Client: The site on my target, a helix-turn-helix transcriptional regulator from Bacillaceae, features a tryptophan on one of its helices. I have a nanobody design to go with it.

Target sequence: MECYVNTWIDKRGYKKKWLADQLGVSDNVFSRWVNGRSIPSLENALRLAAILECRVEDLWKLSK

Starting nanobody: QVQLQESGGGSVQAGGSLRLSCVASGSSISLLIVDWYRQAPGKQRELVAGIARSGTTNYGDFVKGRFTISRDNAKNTVYLQMDSLKPEDTAVYYCAALLLLARGRADRYWGHGTQVTVSS

Predicted complex (target, then binder):
């Protein structure tokens, strides 16, 4: 699975710490999502996609 | 249904100041994540500032302390105080709000925009 969360955060100009706060998760939990070391719950994935103005499929893609 | 109305745009000389207002209706502003964006002709929209439901703030790197976002819950209004304006700040400024709902739903609302023009 390919992770594009960091690319979209940079594109939108948000700070990671601020995004983690909006989702109610720790900076460490959020960092693990961004680095591809864990996958958020579906609810948090949908919320992050909404904040970043993209689809969940833009953030996490299955490998071809 | 949330509606957002921006005001306070206009023309100023470089070094001047403007204060933008975004008045919300249909929801309490305290339940919303509220952002200011800007878009100049031929450029992508970029984040200027945001204020969380908790009141914590976020700023785009280009702001460099020149702008301040604030919120007045009693007036259901978010403000963007813009100081030390530069010609490169010329753009249409949009207020946007995000309402996070249960089950991963979210609704996003946009104002119509207010023009800011900074002359050298």
């Amino acid at each position: 699975m390919e992770c594009y969360v960091n690319t979209w955060i940079d594109k939108r100009g948000y700070k990671k710490k601020w995004l983690a706060d909006q989702l109610g998760v720790s900076d460490n939990v959020f960092s693990r999502w961004v680095n591809g070391r864990s996958i958020p719950s579906l609810e948090n994935a949908l919320r992050l996609a909404a904040i970043l103005e993209c689809r969940v499929e833009d953030l996490w893609k299955l490998s071809k | 249904q949330v509606q957002l109305q921006e005001s306070g745009g206009g023309s100023v000389q470089a070094g001047g100041s403007l204060r933008l207002s975004c008045v919300a209706s249909g929801s309490s502003i305290s339940l919303l994540i509220v952002d200011w964006y800007r878009q100049a002709p031929g450029k992508q929209r970029e984040l200027v500032a945001g204020i969380a439901r908790s009141g914590t703030t976020n700023y785009g790197d280009f702001v460099k302390g020149r702008f301040t976002i604030s919120r007045d819950n009693a007036k259901n209004t978010v403000y963007l105080q813009m100081d030390s304006l530069k010609p490169e700040d010329t753009a249409v400024y949009y207020c946007a709000a995000l309402l996070l709902l249960a089950r991963g739903r979210a609704d996003r609302y946009w104002g119509h925009g207010t023009q800011v023009t900074v002359s050298s």

How do the two fit together?

Consultant: Every structure and every effect on binding here is computed, and none is measured. Numbering runs sequentially along each chain, with no antibody scheme. That tryptophan is the target's Trp18, and with Gln22 it meets the binder's CDR1 and CDR2. The nanobody's framework faces the target's Tyr14, Lys15 and Glu53, while CDR3 lies against Arg47, Ala50 and Ile51 on another target helix.

Client: What does L98P in CDR3 do?

Consultant: It is predicted to be deleterious. The binder's Leu98 rests against the target's Ala50 and Ile51, and with proline the complex has no reliable placement. Proline has less nonpolar reach and restricts the backbone, either of which could matter. The starting design remains the parent sequence, the best so far, on which each new variant is built.

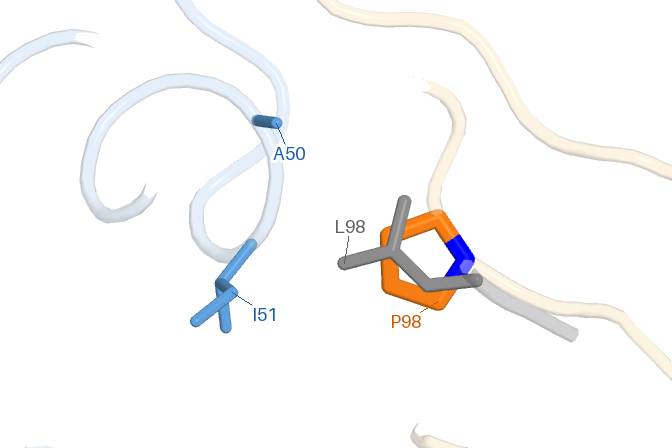
L98P beside the target's Ala50 and Ile51, with the old side chain in gray, the new one in orange and target residues in blue. The close-ups each come from a single predicted structure, whose polar contacts are dashed; the text follows the consensus of the predictions, so the two can differ.

Client: And L101M+R108Q, both in CDR3?

Consultant: That variant is predicted to bind worse. The binder's Leu101 hydrogen bonds through its backbone to the target's Arg47. Its Arg108 hydrogen bonds to the backbone of the target's Ala50 and Ile51, and lies against Glu53 in a salt bridge. The variant's docking is uncertain. Losing the positive charge is a plausible cause, but the edits come together, so neither can be singled out.

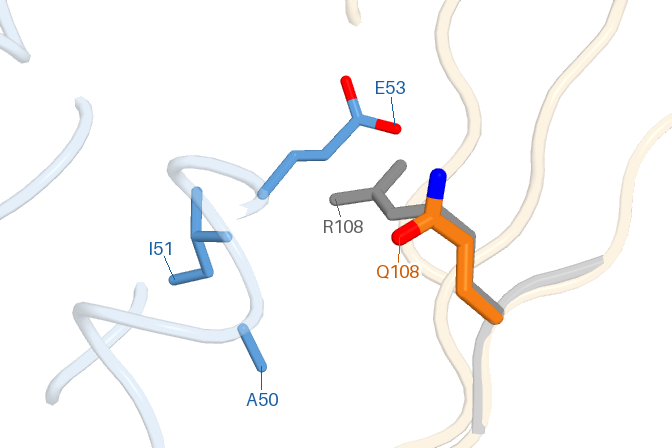
R108Q near the target's Ala50, Ile51 and Glu53, with the variant laid onto the earlier design's pose.

Client: How does L98Q fare?

Consultant: Predicted binding is reduced, and no dependable arrangement emerges. Glutamine is roughly leucine's size, but it brings a polar amide to the target's Ala50 and Ile51, whose side chains cannot hydrogen bond with it. That suggests the position needs nonpolar character as well as bulk.

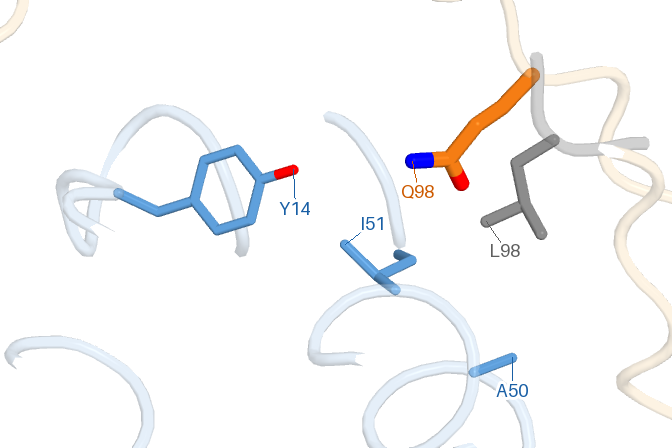
L98Q with the target's Tyr14, Ala50 and Ile51.

Client: What about A52G in CDR2?

Consultant: It is predicted to be strongly beneficial. The binder's Ala52 presses on the target's Trp18, whereas glycine only grazes Trp18 and Gln22. The gains appear nearby: the binder's Ile33 now reaches the target's Ile51, and its Thr56 settles against Asp21 and hydrogen bonds to Gln22. My inference is that removing the methyl group lets CDR2 sit more snugly around the tryptophan's helix. A52G joins the parent sequence.

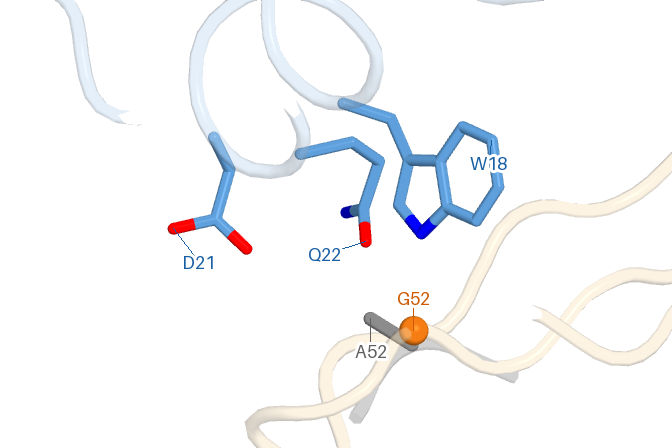
A52G with the target's Trp18, Asp21 and Gln22.

Client: What happens with R108N in CDR3?

Consultant: Predicted binding is greatly reduced. Asparagine is short and neutral, and it only brushes the target's Glu53. Gone are arginine's salt bridge and its hydrogen bonds to the backbone of the target's Ala50 and Ile51, and the binder's Leu100 also loses its contact with Arg47. Arginine's length and charge appear to anchor CDR3 at the end of that helix.

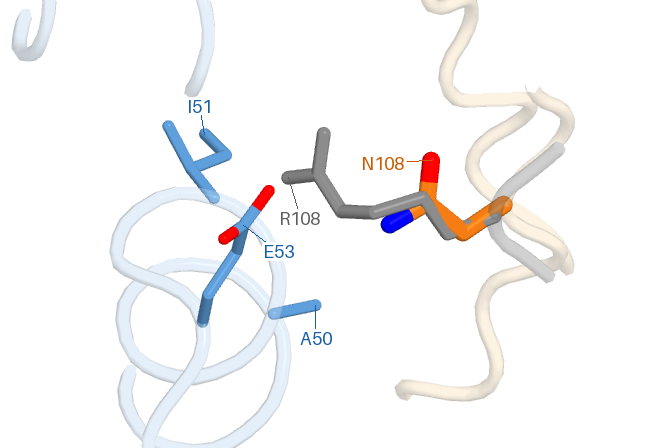
R108N with the target's Ala50, Ile51 and Glu53.

Client: And I33L+L98R, in CDR1 and CDR3?

Consultant: The pair is predicted to bind much worse. In the parent sequence, Ile33 touches the target's Trp18, Gln22 and Ile51, while Leu98 covers Ala50 and Ile51. The variant cannot be placed with any assurance. A large charged side chain probably suits that nonpolar patch poorly, though this variant cannot divide the blame between its edits.

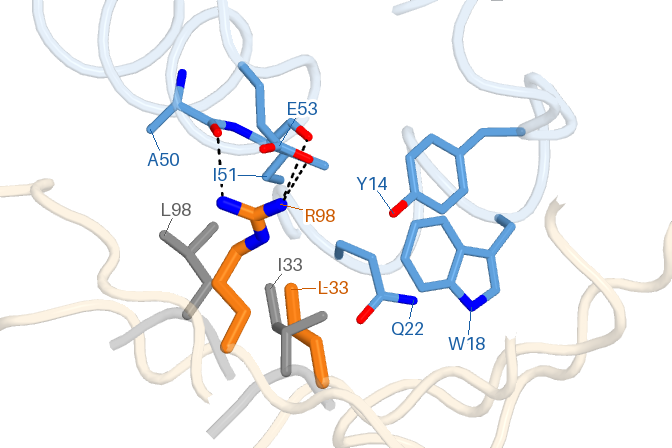
I33L+L98R with the target's Tyr14, Trp18, Gln22, Ala50, Ile51 and Glu53.

Client: What does L100F in CDR3 give?

Consultant: Predicted binding is improved. The binder's Leu100 lies against the target's Arg47, and phenylalanine keeps that contact while extending to Ile51. A flat aromatic ring can lie along an arginine side chain and cover more nonpolar surface, which likely explains the gain. The parent sequence now carries A52G+L100F.

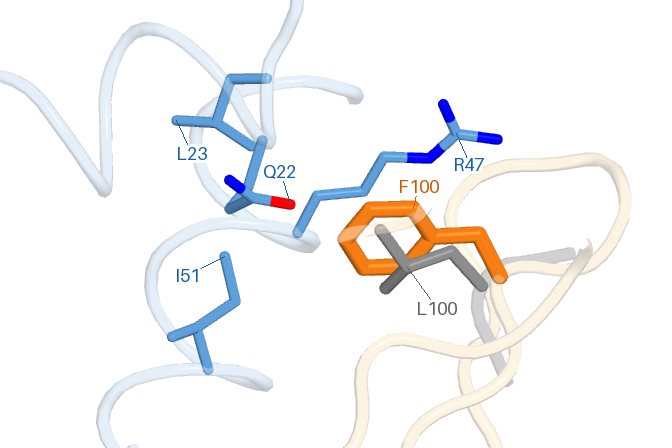
L100F with the target's Gln22, Leu23, Arg47 and Ile51.

Client: How about I33L alone?

Consultant: It is predicted to be deleterious. In the current parent sequence, the binder's Ile33 contacts the target's Trp18 and Gln22. Leucine keeps Gln22 and touches the target's Ile51, but lets go of Trp18. The two side chains are isomers, so shape is the likely issue: isoleucine branches closer to the backbone, which seems to fit the tryptophan better.

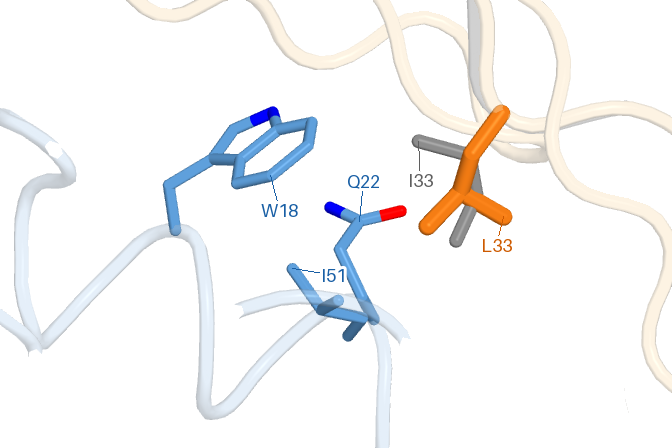
I33L with the target's Trp18, Gln22 and Ile51.

Client: And L98D?

Consultant: This variant is predicted to bind far worse, and its position on the target is unresolved. Aspartate would put a negative charge where leucine covers the target's Ala50 and Ile51, and shedding water there is costly. None of the replacements at the binder's position 98 preserves leucine's nonpolar reach, which may be their common problem.

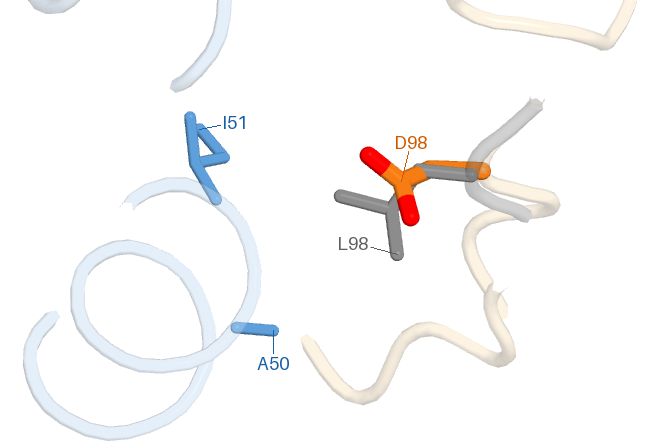
L98D near the target's Ala50 and Ile51, with the variant laid onto the earlier design's pose.

Client: What is the effect of G52V in CDR2?

Consultant: Predicted binding is sharply reduced. The binder's Gly52 sits just within reach of the target's Trp18 and Gln22, and valine yields no trustworthy complex. With glycine also favored over alanine, I infer that there is very little room here. A residue with hardly any contacts can still matter by staying out of the way.

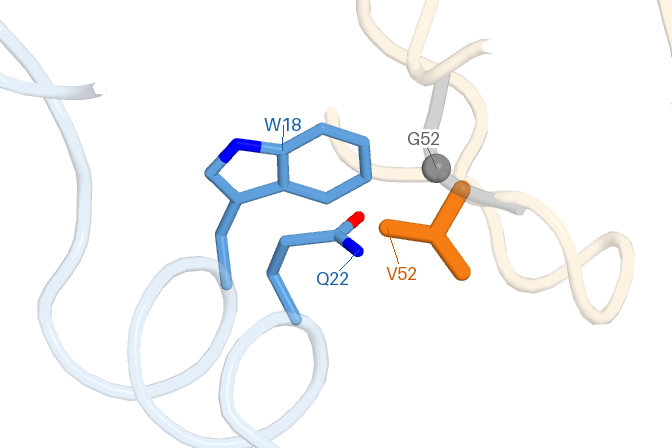
G52V with the target's Trp18 and Gln22.

Client: What about A106I in CDR3?

Consultant: It is predicted to bind worse. The binder's Ala106 only skims the target's Ala50, while isoleucine fits against Leu46, Arg47 and Ala50. However, the salt bridge from the binder's Arg108 to the target's Glu53 disappears. The added bulk may shift the loop, trading a valuable charge pair for less useful nonpolar contact.

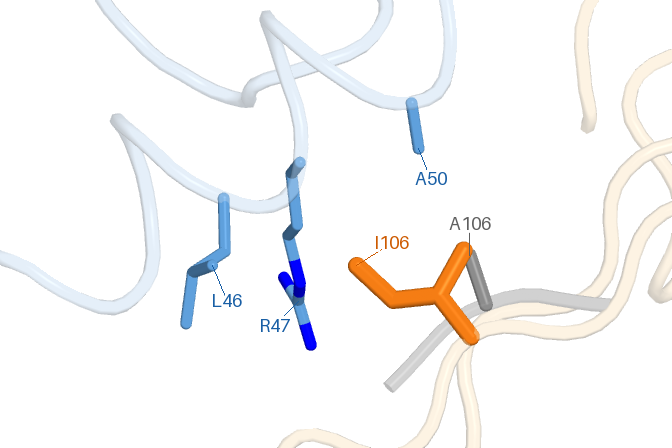
A106I with the target's Leu46, Arg47 and Ala50.

Client: And R53N in CDR2?

Consultant: That edit is predicted to be deleterious. The binder's Arg53 lies near the target's Arg47, so one might expect removing a positive charge to help. Asparagine avoids that repulsion but makes only faint contact with Gln22. The contacts don't fully explain the result, although arginine does hydrogen bond to the backbone of the target's Gln22 in the starting design, so its reach may count.

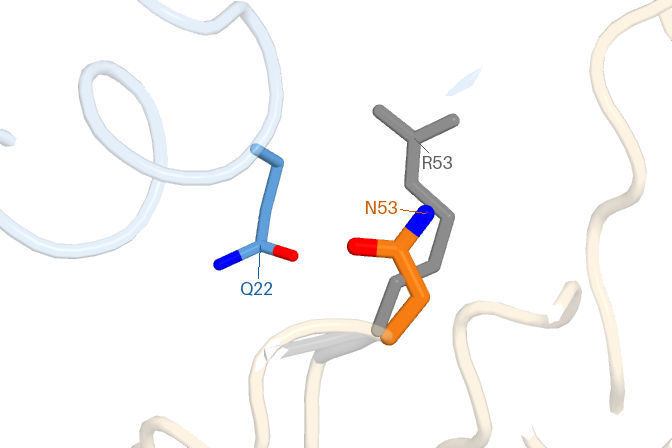
R53N beside the target's Gln22.

Client: How does T57R in CDR2 do?

Consultant: Predicted binding is essentially unchanged. Threonine and arginine both make only glancing contact with the target's Trp18, so the extra length and charge apparently find no partner. The parent sequence keeps Thr57.

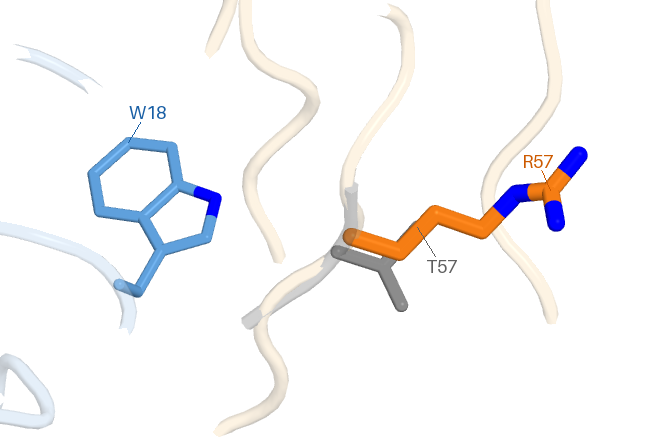
T57R near the target's Trp18.

Client: And I51V, at the nanobody's own Ile51 in CDR2?

Consultant: It is predicted to be neutral and is not carried forward. Either side chain is at the fringe of the target's Trp18, so trimming one carbon seems to remove little that the interface uses.

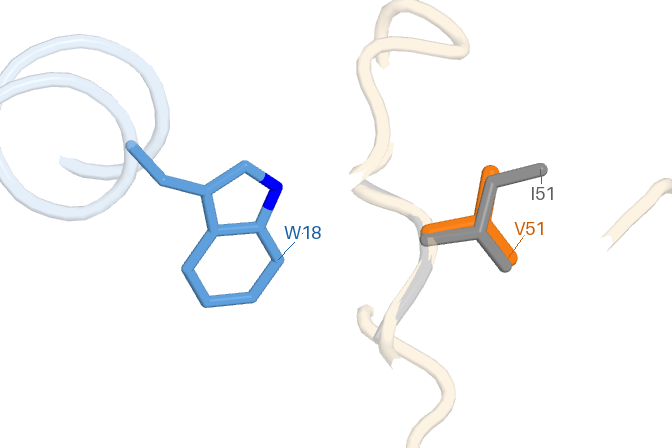
The binder's I51V near the target's Trp18.

Client: What does T57A do?

Consultant: The variant is predicted to bind about as well as the parent sequence, which stays as it is. Alanine is as marginal to the target's Trp18 as threonine. The binder's Thr56 stops resting against the target's Asp21, at no evident cost. Position 57 seems to tolerate both large and small side chains.

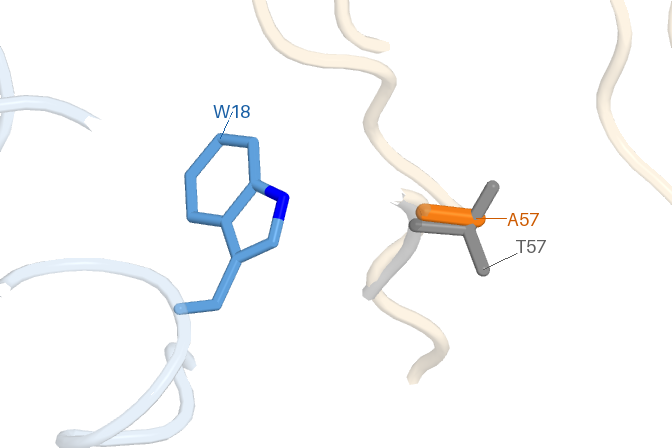
T57A near the target's Trp18.

Client: What about G50R in CDR2?

Consultant: It is predicted to be strongly deleterious. The binder's Gly50 hardly contacts the target's Trp18, and with arginine no credible binding arrangement is found. As at position 52, glycine probably leaves space that the tryptophan needs, though the added charge could also contribute.

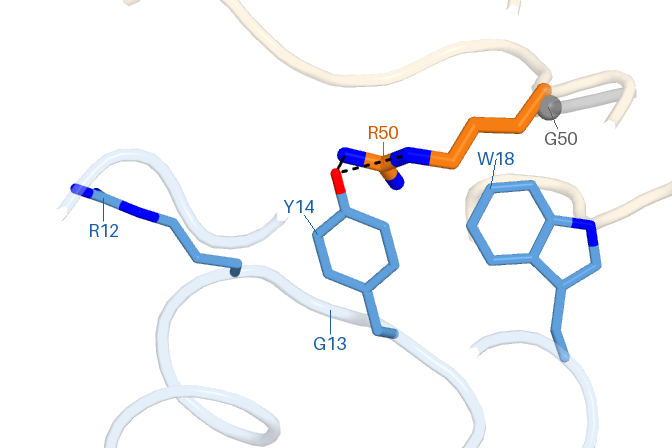
G50R with the target's Arg12, Gly13, Tyr14 and Trp18.

Client: And N58L+R103L, in CDR2 and CDR3?

Consultant: Together they are predicted to bind better. The binder's Asn58 touches the target's Trp18 and hydrogen bonds to the backbone of Lys15. Leucine gives up that bond but nestles against Tyr14, Lys15 and Trp18, and the binder's Tyr59 loses its backbone hydrogen bond to Lys15. Position 103 only grazes the target's Leu46 with either residue. Broader nonpolar contact at position 58 is a plausible explanation, but neither edit appears alone, so the credit belongs to the pair. Both enter the parent sequence.

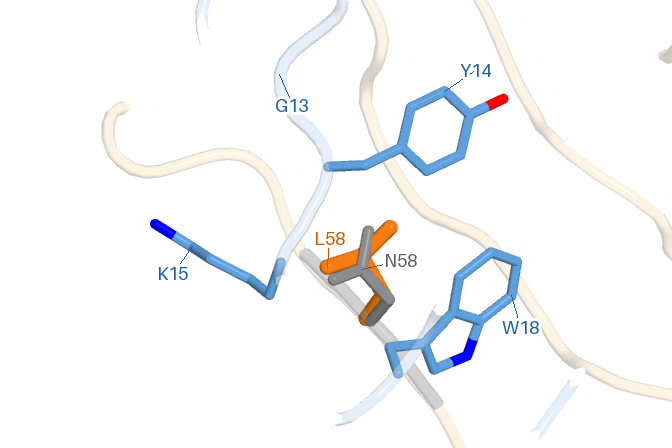
N58L with the target's Gly13, Tyr14, Lys15 and Trp18.

Client: Which design comes out best overall?

Consultant: The one with A52G+N58L+L100F+R103L. It is predicted to bind far better than the starting design, and its interface is modelled with confidence.

Final nanobody: QVQLQESGGGSVQAGGSLRLSCVASGSSISLLIVDWYRQAPGKQRELVAGIGRSGTTLYGDFVKGRFTISRDNAKNTVYLQMDSLKPEDTAVYYCAALLFLALGRADRYWGHGTQVTVSS

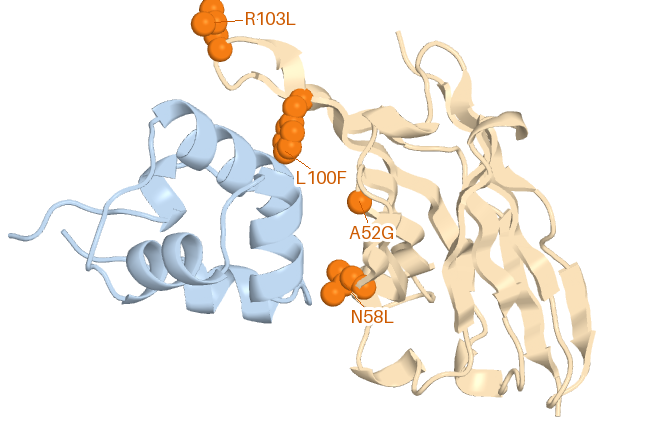
The whole final complex, with the target in pale blue, the binder in pale orange and the side chains that differ from the start as orange spheres.

Client: So what does this target want from a binder?

Consultant: Around the target's Trp18, the predictions favor room and a close fit: glycine at binder positions 50 and 52, isoleucine at 33, and leucine at 58, though that leucine is supported only alongside Leu103. Over the target's Arg47, Ala50 and Ile51, they favor nonpolar cover from the binder's Leu98 and an aromatic ring at 100. The binder's Arg108 supplies the length and charge to reach Glu53 and the nearby backbone, and arginine is preferred to asparagine at binder position 53.

The final model also has hydrogen bonds from the binder's Asp35 and Tyr37 to Tyr14, from Ser54 to Asp21, and from Thr56 to Trp18, Asp21 and Gln22. Salt bridges join the binder's Arg45 to Glu53 and its Asp61 to Lys15. No variant edits those positions, so their individual worth is unknown.

Binder positions 51 and 57 look tolerant of the changes tried. The predictions argue against bulk at 50 or 52, proline or a polar or charged residue at 98, a short neutral side chain at 108, and extra contact at 106 that costs the salt bridge from Arg108 to the target's Glu53.